# Mutations in an antibody Fv against a eukaryotic EF-hand domain-containing protein

Target, an EF-hand domain-containing protein: MASNQCLNSEQWKKRTAKIELNETQKQEIKEAFDLFDVDGSGTINVKELKIAMQALGFLPKKEEIKKLIAEIDKEGIGTISFEDFFAIMSVKMSEKDEKEEILKAFKLFDDDDTGGITLNNIKRVAKELGENLTDGELQEMLDEADRDGDGEINEEEFLRMMQKTSLY

Starting Fv, with the heavy and light chains each numbered sequentially: VH: EVQLVESGGGLVQPDGSLRLSCAVSGYSDLYLITLNWIRQAPGKGLEWVASVRLGGKTYYNPSVKGRITISRDDSKNTFYLQMNSLRAEDTAVYYCARGFLLFIPPGSSVWGQGTLVTVSS VL: DIQLTQSPSSLSASVGDRVTITCRASQSLSEDGINYLNWYQQKPGKAPKLLIYAASKLYSGVPSRFSGSGSGTDFTLTISSLQPEDFATYYCQQNKQFPLTFGQGTKVEIK

Predicted starting complex, target first:
């Protein structure tokens, strides 16, 4: 199985080791799993994966569910352990949380709610943060982010750029 | 105008605990700030310890993970580094340093003067 | 993890000399035209100061005798005419991915 396109259980666990969820998030994952682990075996039926994810506020497509099941239950046993469920959901929650925080930052730049980050927006934020960057330096940063060349950074461009490195 | 001031360093025994503070002045909102803790052992180079960034998300050097927690208190404009299970190799000057959250981050543009932590038996 | 190796580890130079320091990364620091490499200057007993960000961009207030270049895995800091205040230790640092890492430093001493 190609590790770059389809993750196995061990690869999901490795990704989880880099993630720190708060205690509320951890408890939510456990509660969602426990809803379907009615006999306390520490496993749930793979057929319950979609609804367990929906209990956590996700709306996975059927292709996404098929991919997840193929990655976790390669032997076709028909069950998912709590450890595997926790690893998957930890990654999914972390990705959702990062996206939400990036979009909040977008709104802090776009304080006039025009749907685009302008040079004036960047200048205001830089001044509030006490950065000693010149207008030319700020314009250069805007130009490098503005792939469409329209003089602004829209929400999608901002999100895409901020998700590229571990620093975002 | 923006200043960072570290405090809380001192002498501590092995396996002891210490909380460092980084007080921030010169602005009103910590949300867009990336704050880094960087340390330097006597006579050695710089080593990144931990970061807190957008929305309070934290990152740690593997060498300290599980023993060190970074946090912040927005009401006091202060970031903290809680250090537990301290070891001799944790002896260093600890700096806090601020980055600016942009598409091309300018690195750590504002630094404190550092606080010395000495772990000795 | 991305390792950064600086060369040389130390050098001796006179006021007015041209000084070149290299930083080599174990993996590319370039993505989408951005180089995630910074340079810092540190004098004894003082905190580091940012000189160069994004490999080549001079931070505000830094003298124009400092310049940076490079991409991918190979980066260079140049001081075109060394001044008395430039005798210090210089560090490269990558901010492409966690863990953030520094080069081991290059000490520039007076000859």
């Amino acid at each position: 199985m190609a590790s770059n396109q389809c993750l196995n259980s061990e690869q999901w666990k490795k990704r989880t080791a880099k993630i720190e969820l708060n205690e509320t998030q951890k408890q939510e994952i456990k509660e969602a799993f426990d809803l379907f682990d009615v006999d306390g075996s520490g496993t749930i039926n793979v057929k319950e994966l979609k609804i367990a994810m929906q209990a956590l506020g996700f709306l996975p497509k059927k292709e996404e569910i098929k991919k997840l099941i193929a990655e976790i239950d390669k032997e076709g046993i028909g069950t998912i352990s709590f450890e595997d469920f926790f690893a998957i959901m930890s990654v999914k929650m972390s990705e959702k949380d990062e996206k939400e925080e990036i979009l909040k930052a977008f709104k802090l730049f776009d304080d006039d709610d025009t749907g685009g980050i302008t040079l004036n927006n960047i200048k205001r934020v830089a001044k509030e943060l006490g950065e000693n960057l010149t207008d030319g330096e700020l314009q250069e940063m805007l130009d490098e982010a503005d792939r469409d060349g329209d003089g602004e950074i829209n929400e999608e461009e901002f999100l895409r750029m901020m998700q590229k490195t571990s620093l975002y | 105008e923006v200043q960072l001031v570290e405090s809380g360093g001192g002498l501590v025994q092995p396996d002891g605990s210490l909380r460092l503070s980084c007080a921030v002045s010169g602005y009103s909102d910590l949300y867009l700030i990336t704050l880094n803790w960087i340390r330097q052992a006597p006579g050695k180079g710089l080593e990144w310890v931990a970061s807190v960034r957008l929305g309070g998300k934290t990152y740690y050097n593997p060498s300290v993970k599980g023993r060190i927690t970074i946090s912040r208190d927005d009401s006091k404009n202060t970031f903290y580094l809680q250090m537990n299970s301290l070891r001799a190799e944790d002896t260093a000057v600890y700096y806090c340093a601020r980055g600016f959250l942009l598409f091309i981050p300018p690195g750590s543009s504002v630094w404190g003067q550092g606080t010395l932590v000495t772990v000795s038996s | 993890d991305i390792q950064l190796t600086q060369s040389p580890s130390s050098l001796s130079a006179s006021v007015g000399d041209r000084v070149t320091i290299t930083c080599r990364a174990s993996q590319s620091l370039s993505e989408d035209g951005i180089n995630y490499l910074n340079w810092y200057q540190q004098k004894p007993g003082k905190a580091p100061k940012l000189l160069i960000y994004a490999a080549s961009k001079l931070y505000s207030g830094v003298p124009s005798r400092f310049s940076g270049s490079g991409s991918g895995t190979d980066f260079t800091l140049t001081i075109s005419s060394l001044q008395p205040e430039d005798f210090a230790t210089y560090y490269c640092q990558q901010n492409k991915q966690f863990p953030l890492t520094f080069g081991q430093g290059t000490k520039v001493e007076i000859k």

All structures and binding outcomes here were predicted by computation, and none was measured in an experiment.

## Heavy Y31L

Heavy Y31L, in CDR-H1, was predicted to boost binding. The tyrosine had hydrogen-bonded to target E101 and rested against K104, A105 and L108 on the same helix. Leucine gave up the hydrogen bonds but kept the packing. The pose shifted, bringing heavy L32 to target V125 and heavy L54 to target F109, so the smaller side chain may have let its neighbors settle onto hydrophobic surface. The mutation was carried forward.

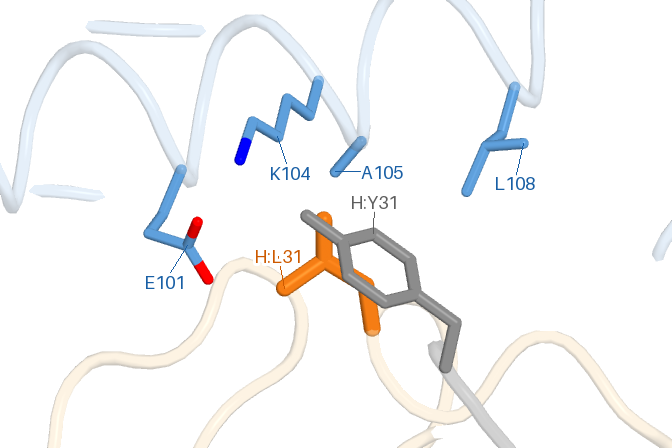
Heavy Y31L beside target E101, K104, A105 and L108, with the old side chain gray, the new one orange and target residues blue. Here and below, any dashes link polar atoms that lie close in one sampled model; the discussion ignores those that don't recur across predictions.

## Heavy K57R

Heavy K57R, in CDR-H2, left predicted affinity about level. Arginine preserved the positive charge and the salt bridge with target E98, losing only a hydrogen bond to the backbone of target Q163. Lysine was retained.

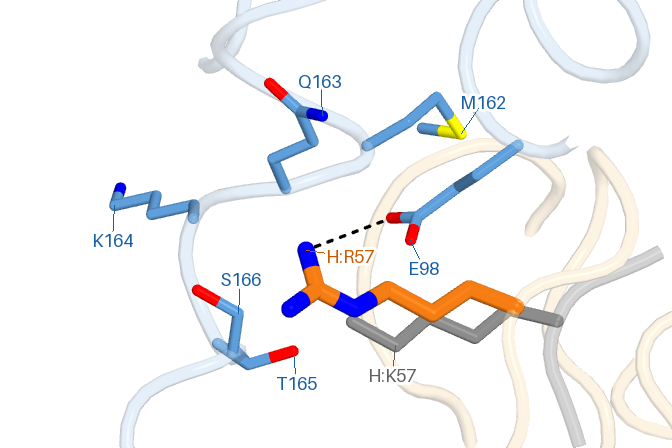
Heavy K57R with target E98 and the stretch from M162 to S166.

## Heavy L31S and P105V

Together, heavy L31S and the CDR-H3 mutation P105V were expected to hurt badly. Serine only grazed target L108, where leucine had also covered K104 and A105, and valine lost the proline's contact with target Y168. Heavy L32 and L54 lost hydrophobic partners too. A small polar residue probably suited this helix face poorly, although either mutation could have caused the drop. Both were discarded.

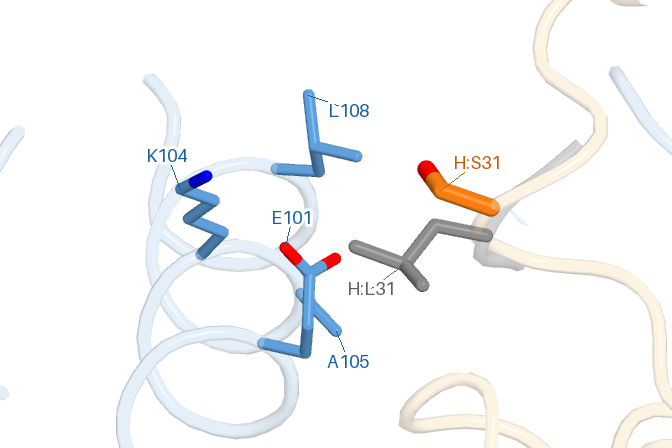
Heavy L31S beside target E101, K104, A105 and L108.

## Heavy L101I and F103M

The CDR-H3 mutant with heavy L101I and F103M underperformed the best design so far in silico. In a shifted pose, heavy residue 101 left target V125, A126 and L129 for F109 and M162. Heavy F103 had lain against target I153, F158, M161 and M162, whereas methionine reached only M141. Losing the ring from that hydrophobic cluster may have mattered, but the mutations were not tested separately. Neither was kept.

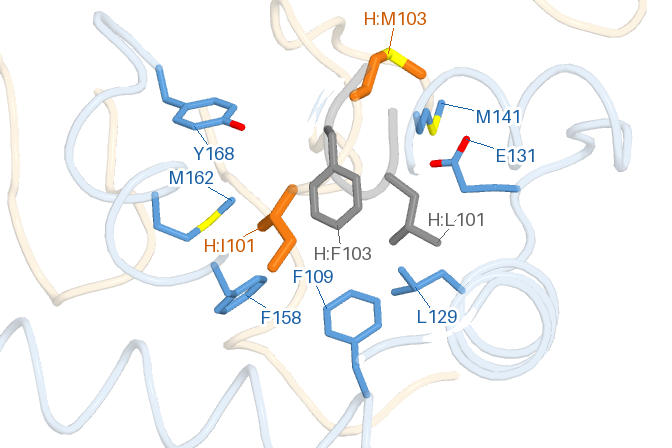
Heavy L101I and F103M among target F109, L129, M141, F158 and M162.

## Heavy I104P and P106L

With heavy I104P and P106L in CDR-H3, predicted affinity rose. Isoleucine had merely brushed target Y168, while the new proline lay against M141, L167 and Y168. The new leucine reached target E131 from a position that had lacked a steady partner. The pose moved again, placing heavy I33 on target L129 and breaking the salt bridge between heavy K57 and target E98.

Because proline restricts the backbone, relocating one may have reshaped the loop for a closer fit, though neither mutation could be credited alone. Both joined heavy Y31L in the best design so far.

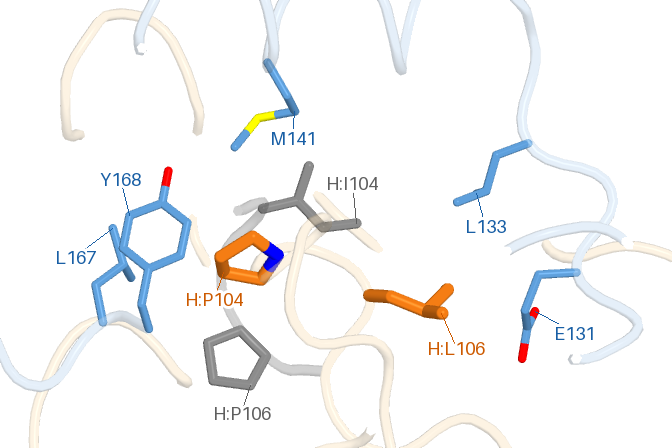
Heavy I104P and P106L with target E131, L133, M141, L167 and Y168.

## Light I34W and F98T

Light I34W in CDR-L1 and F98T in CDR-L3 made little difference to predicted binding. Tryptophan spread over target E137, E140 and M141, where isoleucine had scarcely reached M141. Threonine lost the phenylalanine's contact with target S166, and heavy L101 came off target F109. Gains and losses may have offset each other, and the pair was set aside.

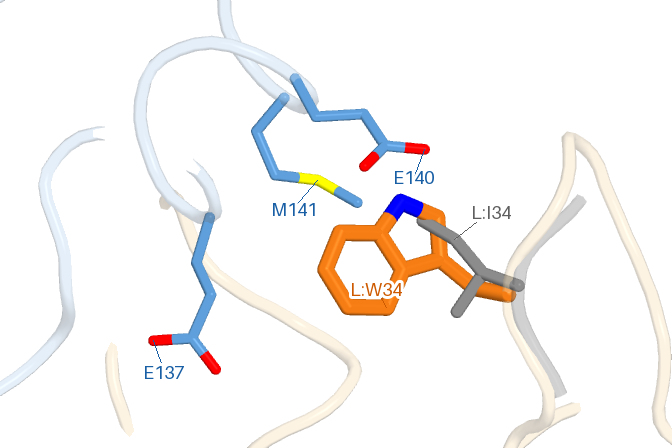
Light I34W beside target E137, E140 and M141.

## Heavy L54F and G55N

Heavy L54F and G55N, in CDR-H2, were predicted to diminish binding sharply. Leucine had contacted target E101, I102, A105, F158 and M162, of which phenylalanine kept only I102 and M162. Asparagine hydrogen-bonded to target E98, but target E101 lost its hydrogen bonds from the heavy backbone at 55 and 56 and its salt bridge with heavy R72. Added bulk at either position plausibly dislodged this turn. The mutant was dropped.

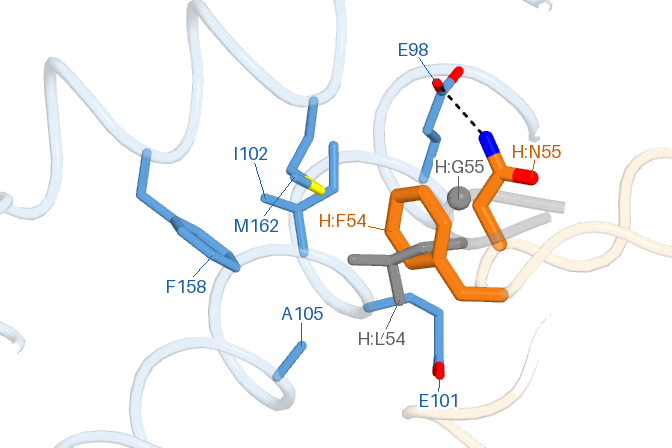
Heavy L54F and G55N with target E98, E101, I102, A105, F158 and M162.

## Heavy L102Y and light Y53F

Combining heavy L102Y in CDR-H3 with light Y53F in the framework was expected to hurt. Heavy Y102 kept the leucine's contacts with target F109 and I122, traded F158 for L138, M141, I153 and M161, and hydrogen-bonded to the backbone of L142. Light F53 still touched target L133 and E137 but could no longer hydrogen-bond to E137. The cost may have come from that missing bond or from placing a hydroxyl among nonpolar residues. Neither mutation was adopted.

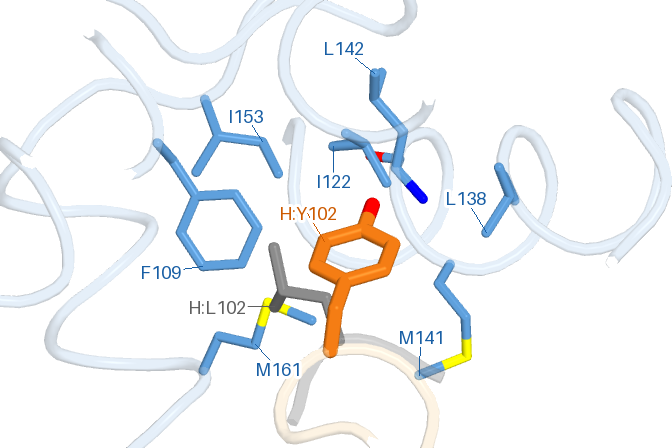
Heavy L102Y among target F109, I122, L138, M141, L142, I153 and M161.

## Light D32K

The CDR-L1 mutant light D32K performed on a par with the best design so far in silico. Aspartate had sat near the like charge of target E144, and lysine formed a salt bridge there instead. These seemingly better contacts did not explain the flat result. Aspartate stayed.

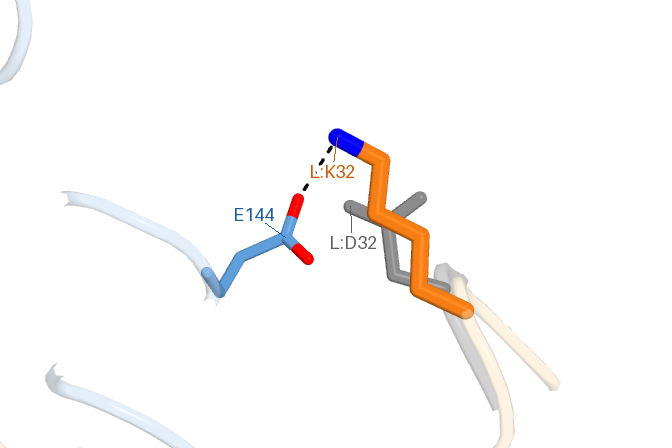
Light D32K beside target E144.

## Heavy L102R

With heavy L102R, predicted affinity fell steeply. Leucine had nestled against target F109, I122 and F158, whereas arginine touched only L167. The pose changed, pulling heavy L32 off target V125 and heavy I33 off target L129. The hydrophobic pocket most likely could not accommodate a charge, and leucine was retained.

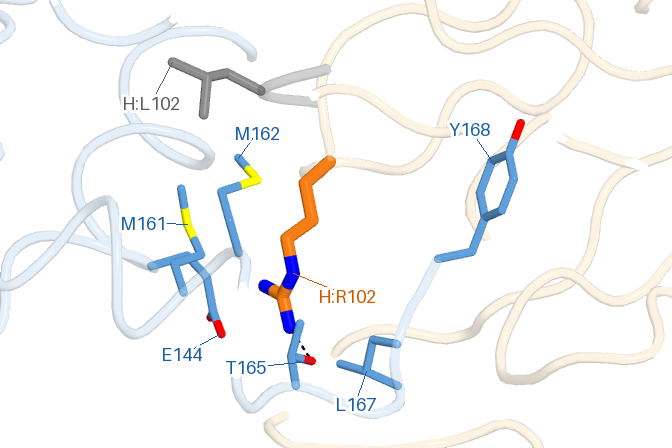
Heavy L102R, with the old binder overlaid on the new pose, near target E144, M161, M162, L167 and Y168.

## Heavy I33H and G55R

Heavy I33H in CDR-H1 and G55R in CDR-H2 gave a mutant that greatly underperformed in silico. Histidine still touched target L129, and arginine kept the backbone hydrogen bond to target E101 while reaching E98, so the direct contacts explained little. Nearby, heavy L32 lost target V125 and heavy L54 lost target F158, suggesting that one or both mutations disturbed the surrounding packing. Both were rejected.

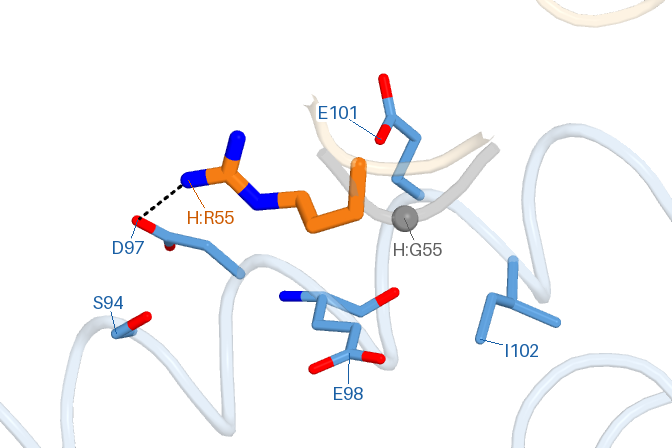
Heavy G55R beside target S94, D97, E98, E101 and I102.

## Heavy R98T

Heavy R98T, in CDR-H3, was expected neither to help nor to hurt appreciably. Arginine had formed a salt bridge with target E131 and a hydrogen bond to the backbone of L129, while threonine made no lasting contact. Those polar links apparently contributed little on balance. The mutation was not carried forward.

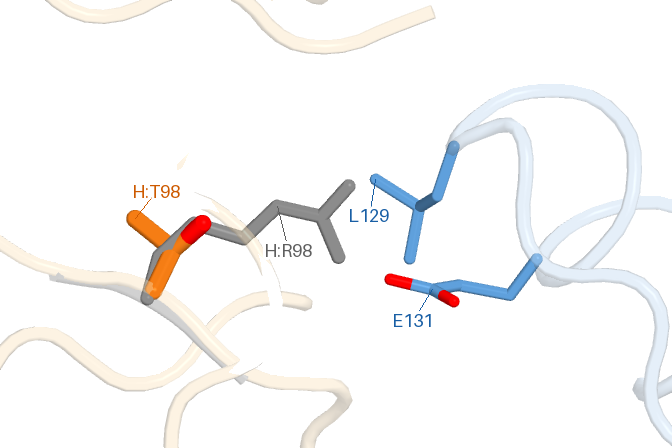
Heavy R98T with target L129 and E131.

## Heavy L101V

Predicted affinity held steady with heavy L101V. The shorter CDR-H3 side chain stayed on target F109 but no longer reached M162, suggesting that this position tolerated a smaller hydrophobic residue. Leucine remained in place.

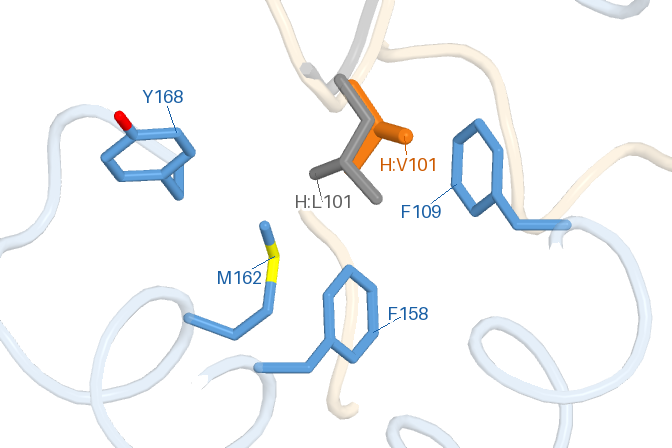
Heavy L101V near target F109, F158, M162 and Y168.

## Heavy Y27F and L102F

Heavy Y27F in CDR-H1 and L102F in CDR-H3 left predicted binding essentially unchanged. Heavy F27 kept target E128 and L129 and added V125. Heavy F102 held target F109 and I122 and exchanged F158 for M141, L142, I153 and M161, while heavy P104 lost target M141. The pocket thus seemed to have room for a ring, making size alone an unlikely reason for the earlier tyrosine mutant's decline. The pair was not kept.

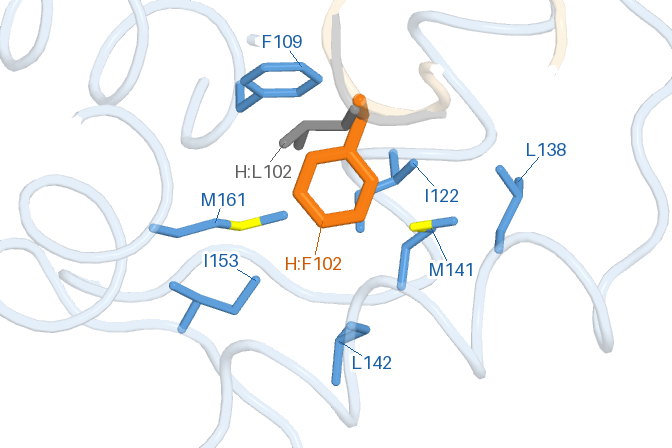
Heavy L102F among target F109, I122, L138, M141, L142, I153 and M161.

## Heavy R53K and light D32G

Heavy R53K in CDR-H2, paired with light D32G, roughly matched the best design so far in silico. Lysine stayed against target Y168 and added hydrogen bonds to the backbone of S166, L167 and Y168. Glycine removed the like charge near target E144 along with most of that contact, and heavy L31 lost target L108. The new bonds brought no evident net gain, and neither mutation was retained.

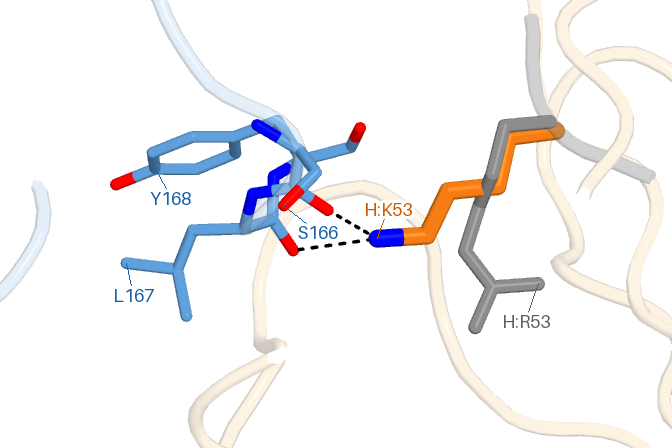
Heavy R53K beside target S166, L167 and Y168.

## The final design and what the target favored

The best design overall carried heavy Y31L, I104P and P106L: VH: EVQLVESGGGLVQPDGSLRLSCAVSGYSDLLLITLNWIRQAPGKGLEWVASVRLGGKTYYNPSVKGRITISRDDSKNTFYLQMNSLRAEDTAVYYCARGFLLFPPLGSSVWGQGTLVTVSS VL: DIQLTQSPSSLSASVGDRVTITCRASQSLSEDGINYLNWYQQKPGKAPKLLIYAASKLYSGVPSRFSGSGSGTDFTLTISSLQPEDFATYYCQQNKQFPLTFGQGTKVEIK

It far outperformed the starting Fv in silico, although its interface was predicted with only moderate confidence.

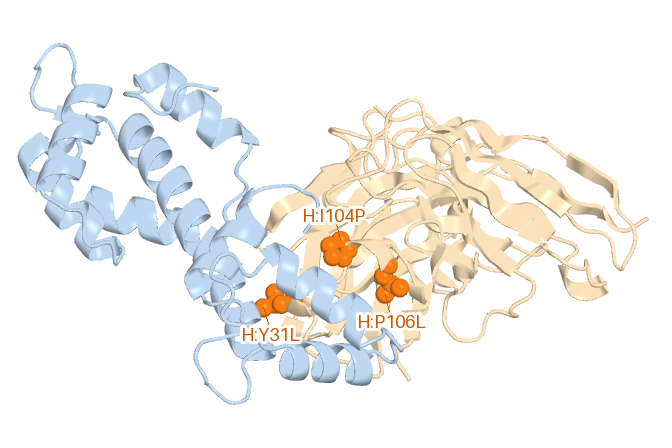
The whole final complex, with the target pale blue, the binder pale orange and the side chains of heavy Y31L, I104P and P106L as orange spheres.

The predictions favored a largely hydrophobic interface carried by the heavy chain. In CDR-H3, heavy F100, L101, L102 and F103 covered the target surface around F109, I122, M141 and F158, with proline at heavy 104 and leucine at 106 favored as a pair. Heavy 102 appeared to need a nonpolar side chain, leucine or phenylalanine, and heavy 101 accepted leucine or valine. Along the target helix from E101 to F109, leucine was preferred to tyrosine at heavy 31, heavy L32 and L54 supplied further packing, and the backbone of heavy G55 and G56 held target E101.

The clearest thing to avoid was arginine at heavy 102. The predictions also disfavored heavy L31S with P105V, heavy L101I with F103M, heavy L102Y with light Y53F, and both mutants that replaced heavy G55, though none of these isolated a cause. Adding a salt bridge at light 32 or removing one at heavy 98 barely moved predicted affinity, so nonpolar fit and loop shape seemed to matter more than charge pairing.